# An antibody Fv against an archaeal CoA-binding domain-containing protein

The starting design was an antibody Fv that sat with loops from both VH and VL against a CoA-binding domain-containing protein from Archaea.

Target sequence: MSPREILKKYDVIAFVGASKSPEKEAYTVPAYMKEHGYTIIPVNPTADQILGEKAYKSLTDLPPELAKKVDIVDVFRPSEELPQVAGQVIEMRKKYGRPYAFWAQLGLENEEAKRMLSENKIPYVMNACLRVVHKLL

Starting design: VH: EVQLVQSGAEVKKPGSSVKVSCKASGGSFSLDAISWVRQAPGQGLEWMGGIDLILRTANYAQKFQGRVTITADESTSTAYMELSSLRSEDTAVYYCARQLRGETRDIIWGQGTLVTVSS VL: NFMLTQPHSVSESPGKTVTISCTRSSGNIEGNAFYWYQQRPGSAPTTVIYRNSFRASGVPDRFSGSIDSSSNSASLTISGLKTEDEADYYCQSFDESLNIVVFGGGTKLTVL

Residues are numbered sequentially along each chain. CDR-H3 lay across target Asp11 and the stretch from Gly37 to Thr39, while CDR-H2 covered target Val12, Thr39 and Lys69. CDR-L1 and CDR-L3 met the end of a target helix, from Lys34 to His36. All structures were computed, and every effect on binding was judged from a model's assessment of the interface rather than measured. Each mutant was built on, and compared with, the best design so far, called the incumbent.

1. VL G31E, in CDR-L1, was predicted to bind more weakly and was set aside. The glycine had only grazed target Tyr32, Glu35 and His36. The mutant could not be placed reliably, so repulsion between the new carboxylate and target Glu35 remained only a possible explanation.

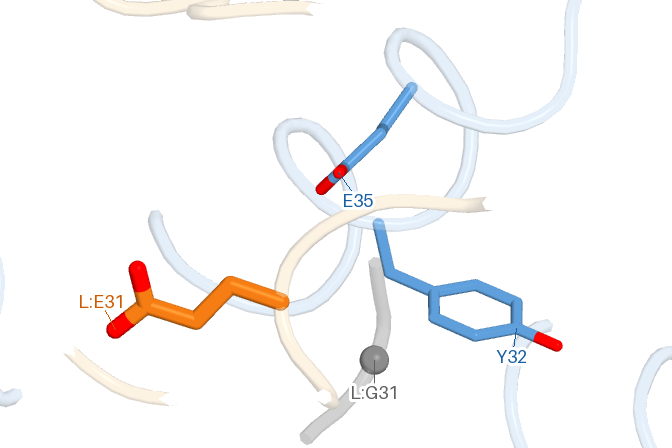
VL G31E laid onto the incumbent's pose, with the old residue in gray, the new in orange, and target Tyr32 and Glu35 in blue. Dashes in these pictures mark polar contacts in a single prediction; the text counts only contacts that most of the models share.

2. With VH L31R, in CDR-H1, computed binding went up sharply, and the mutant became the incumbent. The leucine had no consistent partner, whereas the arginine formed a salt bridge with target Asp71. Hydrogen bonds also appeared from VH Asp52 to target Thr39 and from VL Asn32 to target Glu35. Reaching the carboxylate with a long, basic side chain apparently outweighed the cost of approaching target Arg98.

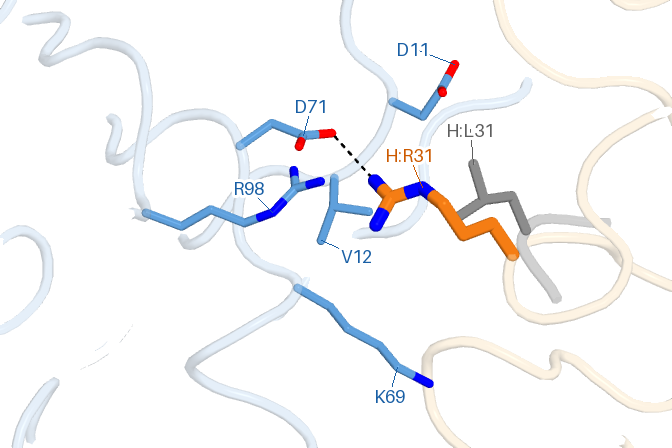
VH L31R with target Asp11, Val12, Lys69, Asp71 and Arg98.

3. VL N32S, in CDR-L1, left computed binding about the same and was not kept. The asparagine had rested against target Glu35 and hydrogen-bonded to it, while the shorter serine merely brushed Glu35 and His36. That hydrogen bond therefore seemed to contribute little.

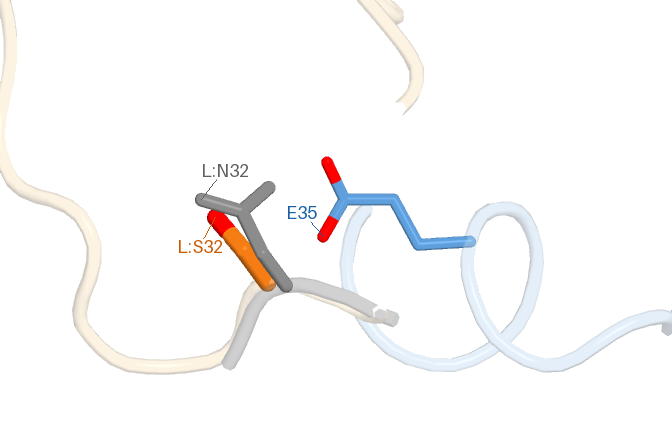
VL N32S with target Glu35.

4. VL A33R, also in CDR-L1, was predicted to bind far more weakly, and the incumbent stood. The alanine had fitted against target Glu35 and His36, with its backbone hydrogen-bonded to Glu35. The arginine touched both, reached target Gly37 and bonded to the Glu35 backbone. However, VL Asn32 lost its packing against Glu35, VL Ser93 its hydrogen bond to that residue, and VL Glu96 its contact with target Ala31. The added bulk probably displaced these neighbours, despite a charge suited to the nearby acid.

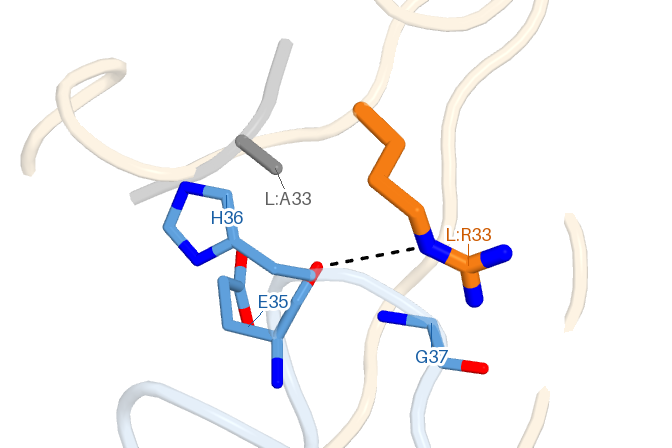
VL A33R with target Glu35, His36 and Gly37.

5. VH I54V, in CDR-H2, was predicted to bind more tightly and was carried forward. Valine covered the same target residues as isoleucine: Val12, Thr39 and Lys69. Elsewhere, VH Arg31 gained a hydrogen bond to the Lys69 backbone, and VL Asn99 settled against target Gly52. A slightly smaller branched side chain may have let the Fv sit closer while preserving the nonpolar contact.

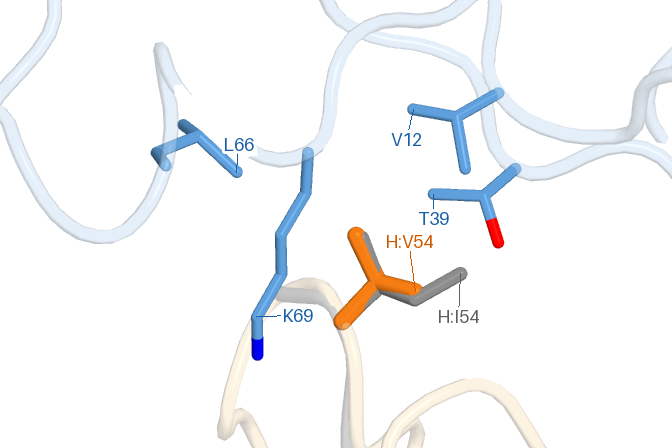
VH I54V with target Val12, Thr39, Leu66 and Lys69.

6. Computed binding went down steeply with VH R101W, in CDR-H3, and the change was rejected. The arginine had lain against target Asp11 and hydrogen-bonded to target Thr39 and the Gly37 backbone. No dependable arrangement emerged for the mutant complex. A rigid, neutral indole presumably could not replace the reach and hydrogen bonding of arginine.

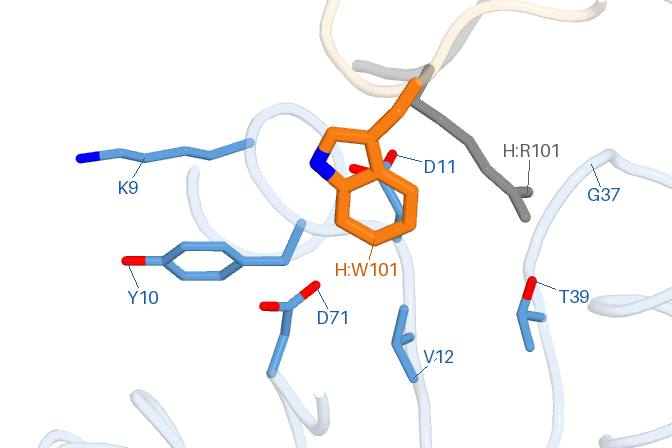
VH R101W laid onto the incumbent's pose, with target Lys9, Tyr10, Asp11, Val12, Gly37, Thr39 and Asp71.

7. VL G31H, in CDR-L1, made no appreciable difference to computed binding, so glycine stayed. Where glycine had only skimmed the surface, histidine leaned on target Arg131 and hydrogen-bonded to it. VH Arg105 gained a bond to the backbone of target Leu7, while VL Asn99 lost its packing against target Gly52. Since histidine was tolerated, the earlier result with glutamate more likely reflected charge than size.

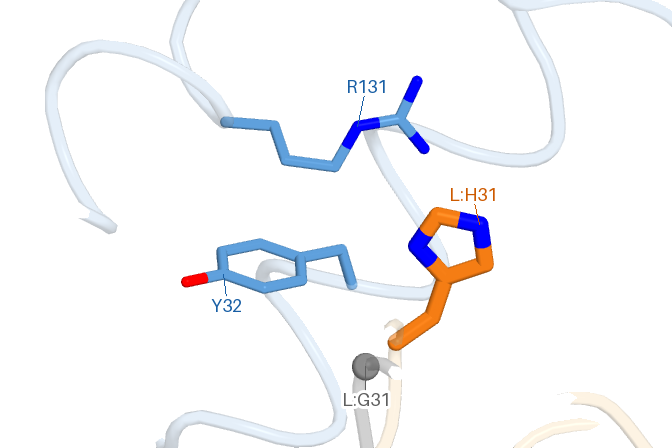
VL G31H with target Tyr32 and Arg131.

8. VL N99W, in CDR-L3, was predicted to bind much more weakly and was discarded. The asparagine had hydrogen-bonded to target Lys34 and the Gly52 backbone. Tryptophan exchanged these bonds for packing against target Ala31, Lys34, Glu35 and Leu51. VL Glu96 lost its hold on Lys34 and VL Ser93 its bond to Glu35, suggesting that the ring disrupted a polar network. A new salt bridge between VH Glu74 and target Lys69 did not compensate.

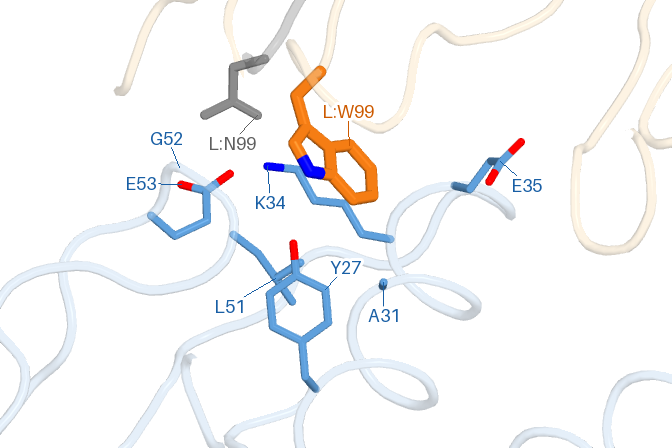
VL N99W with target Tyr27, Ala31, Lys34, Glu35, Leu51, Gly52 and Glu53.

9. With VL N99H, computed binding went down, and the incumbent was retained. Histidine lay against target Leu51 and Gly52 and bonded to their backbones, but lacked the asparagine's hydrogen bond to target Lys34. That loss may have mattered, although contacts shifted elsewhere too: VH Leu53, for example, lost a backbone bond to target Lys69.

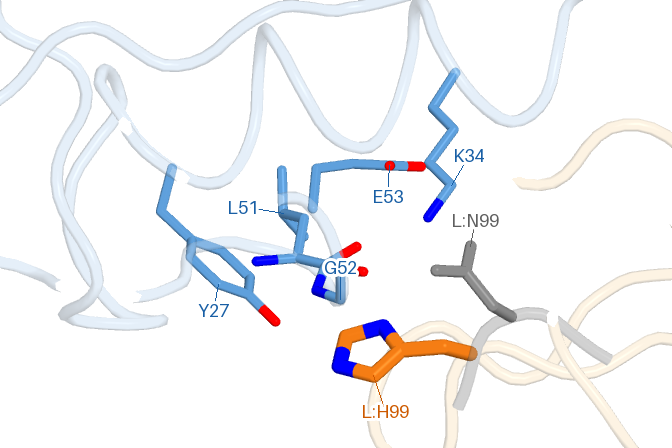
VL N99H with target Tyr27, Lys34, Leu51, Gly52 and Glu53.

10. VL N99S was predicted to bind more weakly and was not adopted. Serine kept the hydrogen bond to target Lys34 but no longer reached target Gly52. Together, the mutants at this position suggested that asparagine was favored because its amide could bridge Lys34 and the Gly52 backbone, as none of the replacements did.

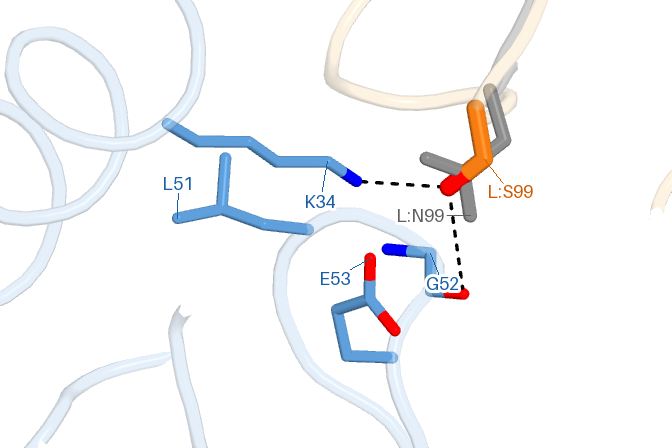
VL N99S with target Lys34, Leu51, Gly52 and Glu53.

11. Computed binding went up with VL E96A, in CDR-L3, and this mutant became the incumbent. The glutamate had held a negative charge close to target Glu35. Alanine kept the contacts with target Ala31 and Lys34, including the hydrogen bond from its own backbone, and also rested against Glu35. Relief of repulsion was the likely benefit, apparently exceeding the cost of contacts that VL Asn32 and Ala33 lost with Glu35.

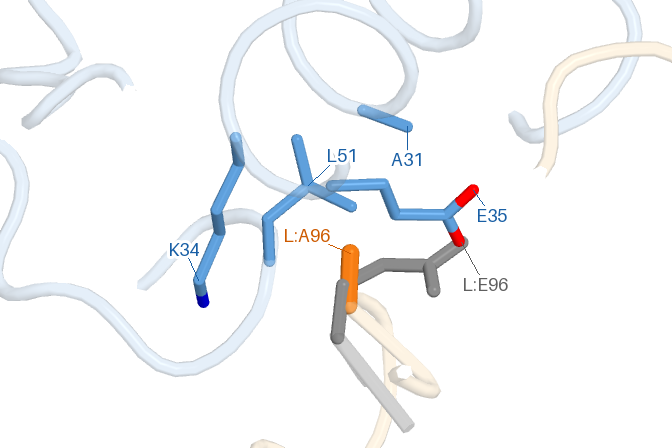
VL E96A with target Ala31, Lys34, Glu35 and Leu51.

12. VL E30K, in CDR-L1, was predicted to bind about as tightly as the incumbent, which remained in place. The glutamate had made only glancing contact with target Lys135, and the lysine found no stable partner. The position seemed too peripheral for even a charge reversal to matter.

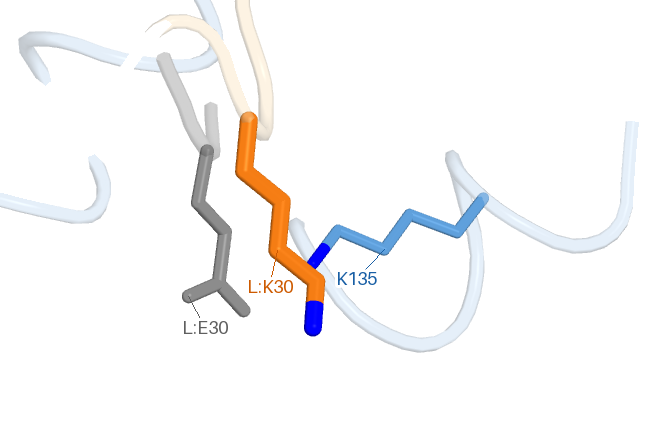
VL E30K with target Lys135.

13. VH D52N, in CDR-H2, was predicted to bind more tightly and was kept. Both side chains hydrogen-bonded to target Thr39, so the contacts did not explain the gain. One possibility was that a neutral amide cost less to remove from water than a carboxylate.

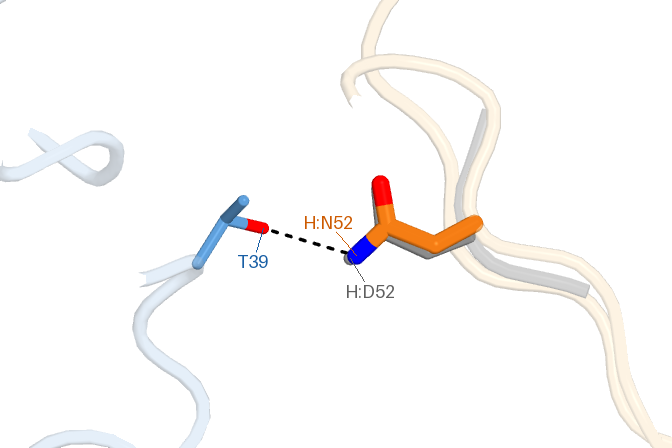
VH D52N with target Thr39.

14. VL A96D, in CDR-L3, sent computed binding down, and alanine was retained. Aspartate placed a negative charge beside target Glu35 and lost the alanine's packing and backbone hydrogen bond with target Lys34. VL Phe94 also parted from Lys34, and VL Phe54 from target Leu137, although VH gained contacts with target Ile41 and Gly37. Both acids tried here fared worse than alanine, supporting repulsion as the cause.

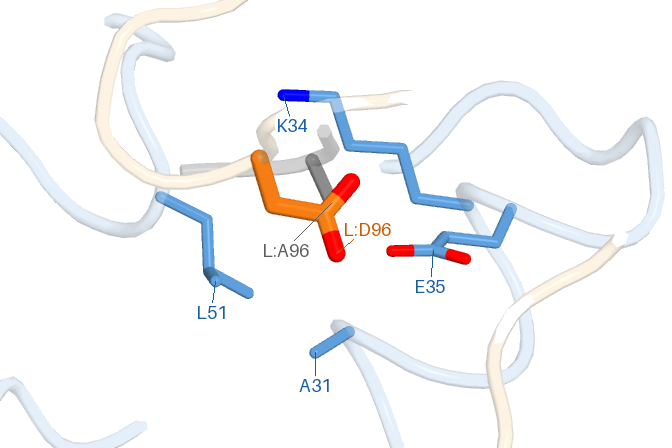
VL A96D with target Ala31, Lys34, Glu35 and Leu51.

15. VH G102H, in CDR-H3, was predicted to bind more weakly and was dropped. Histidine preserved the glycine's backbone hydrogen bond to target Asp11, and added packing against target Lys9 and a bond to its backbone. These contacts did not account for the decline; the loop may have needed a conformation more accessible to glycine.

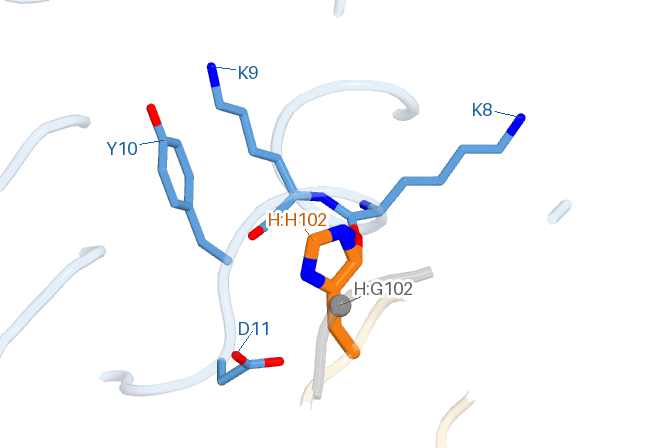
VH G102H with target Lys8, Lys9, Tyr10 and Asp11.

The best design overall combined VH L31R/D52N/I54V with VL E96A. Its interface was modelled with confidence, and it was predicted to bind far more tightly than the starting design.

Final design: VH: EVQLVQSGAEVKKPGSSVKVSCKASGGSFSRDAISWVRQAPGQGLEWMGGINLVLRTANYAQKFQGRVTITADESTSTAYMELSSLRSEDTAVYYCARQLRGETRDIIWGQGTLVTVSS VL: NFMLTQPHSVSESPGKTVTISCTRSSGNIEGNAFYWYQQRPGSAPTTVIYRNSFRASGVPDRFSGSIDSSSNSASLTISGLKTEDEADYYCQSFDASLNIVVFGGGTKLTVL

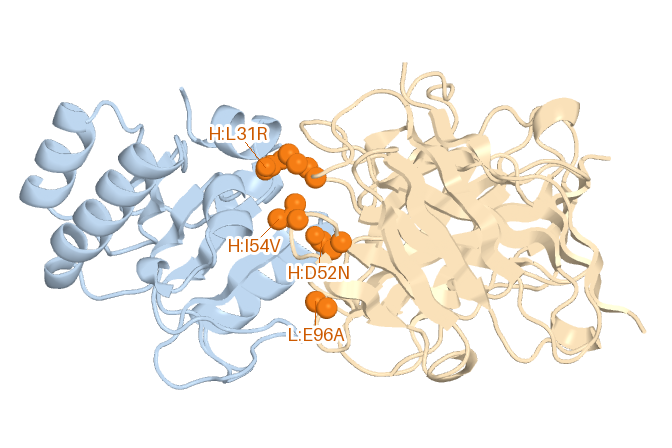
The whole final complex, with the target in pale blue, the binder in pale orange and side chains that differ from the start as orange spheres.

The predictions favored arginines facing the target's Asp11 and Asp71. VH Arg31 paired with Asp71 and gave the largest gain, while VH Arg101 lay against Asp11 and bonded to target Gly37 and Thr39. VH Arg105 formed a salt bridge with Asp11, though it was never varied. Around target Val12 and Thr39, the preferred side chains were a compact hydrophobic one at VH position 54 and a neutral amide at VH position 52. Near target Lys34 and Glu35, the predictions favored small, uncharged residues at VL positions 33 and 96, with a bridging asparagine at VL position 99.

They disfavored acids near target Glu35, at VL positions 31 and 96, and bulky replacements at VL positions 33 and 99 or VH positions 101 and 102. Larger side chains often touched more of the target without improving computed binding, whereas matching charge and preserving the central hydrogen bonds generally served better.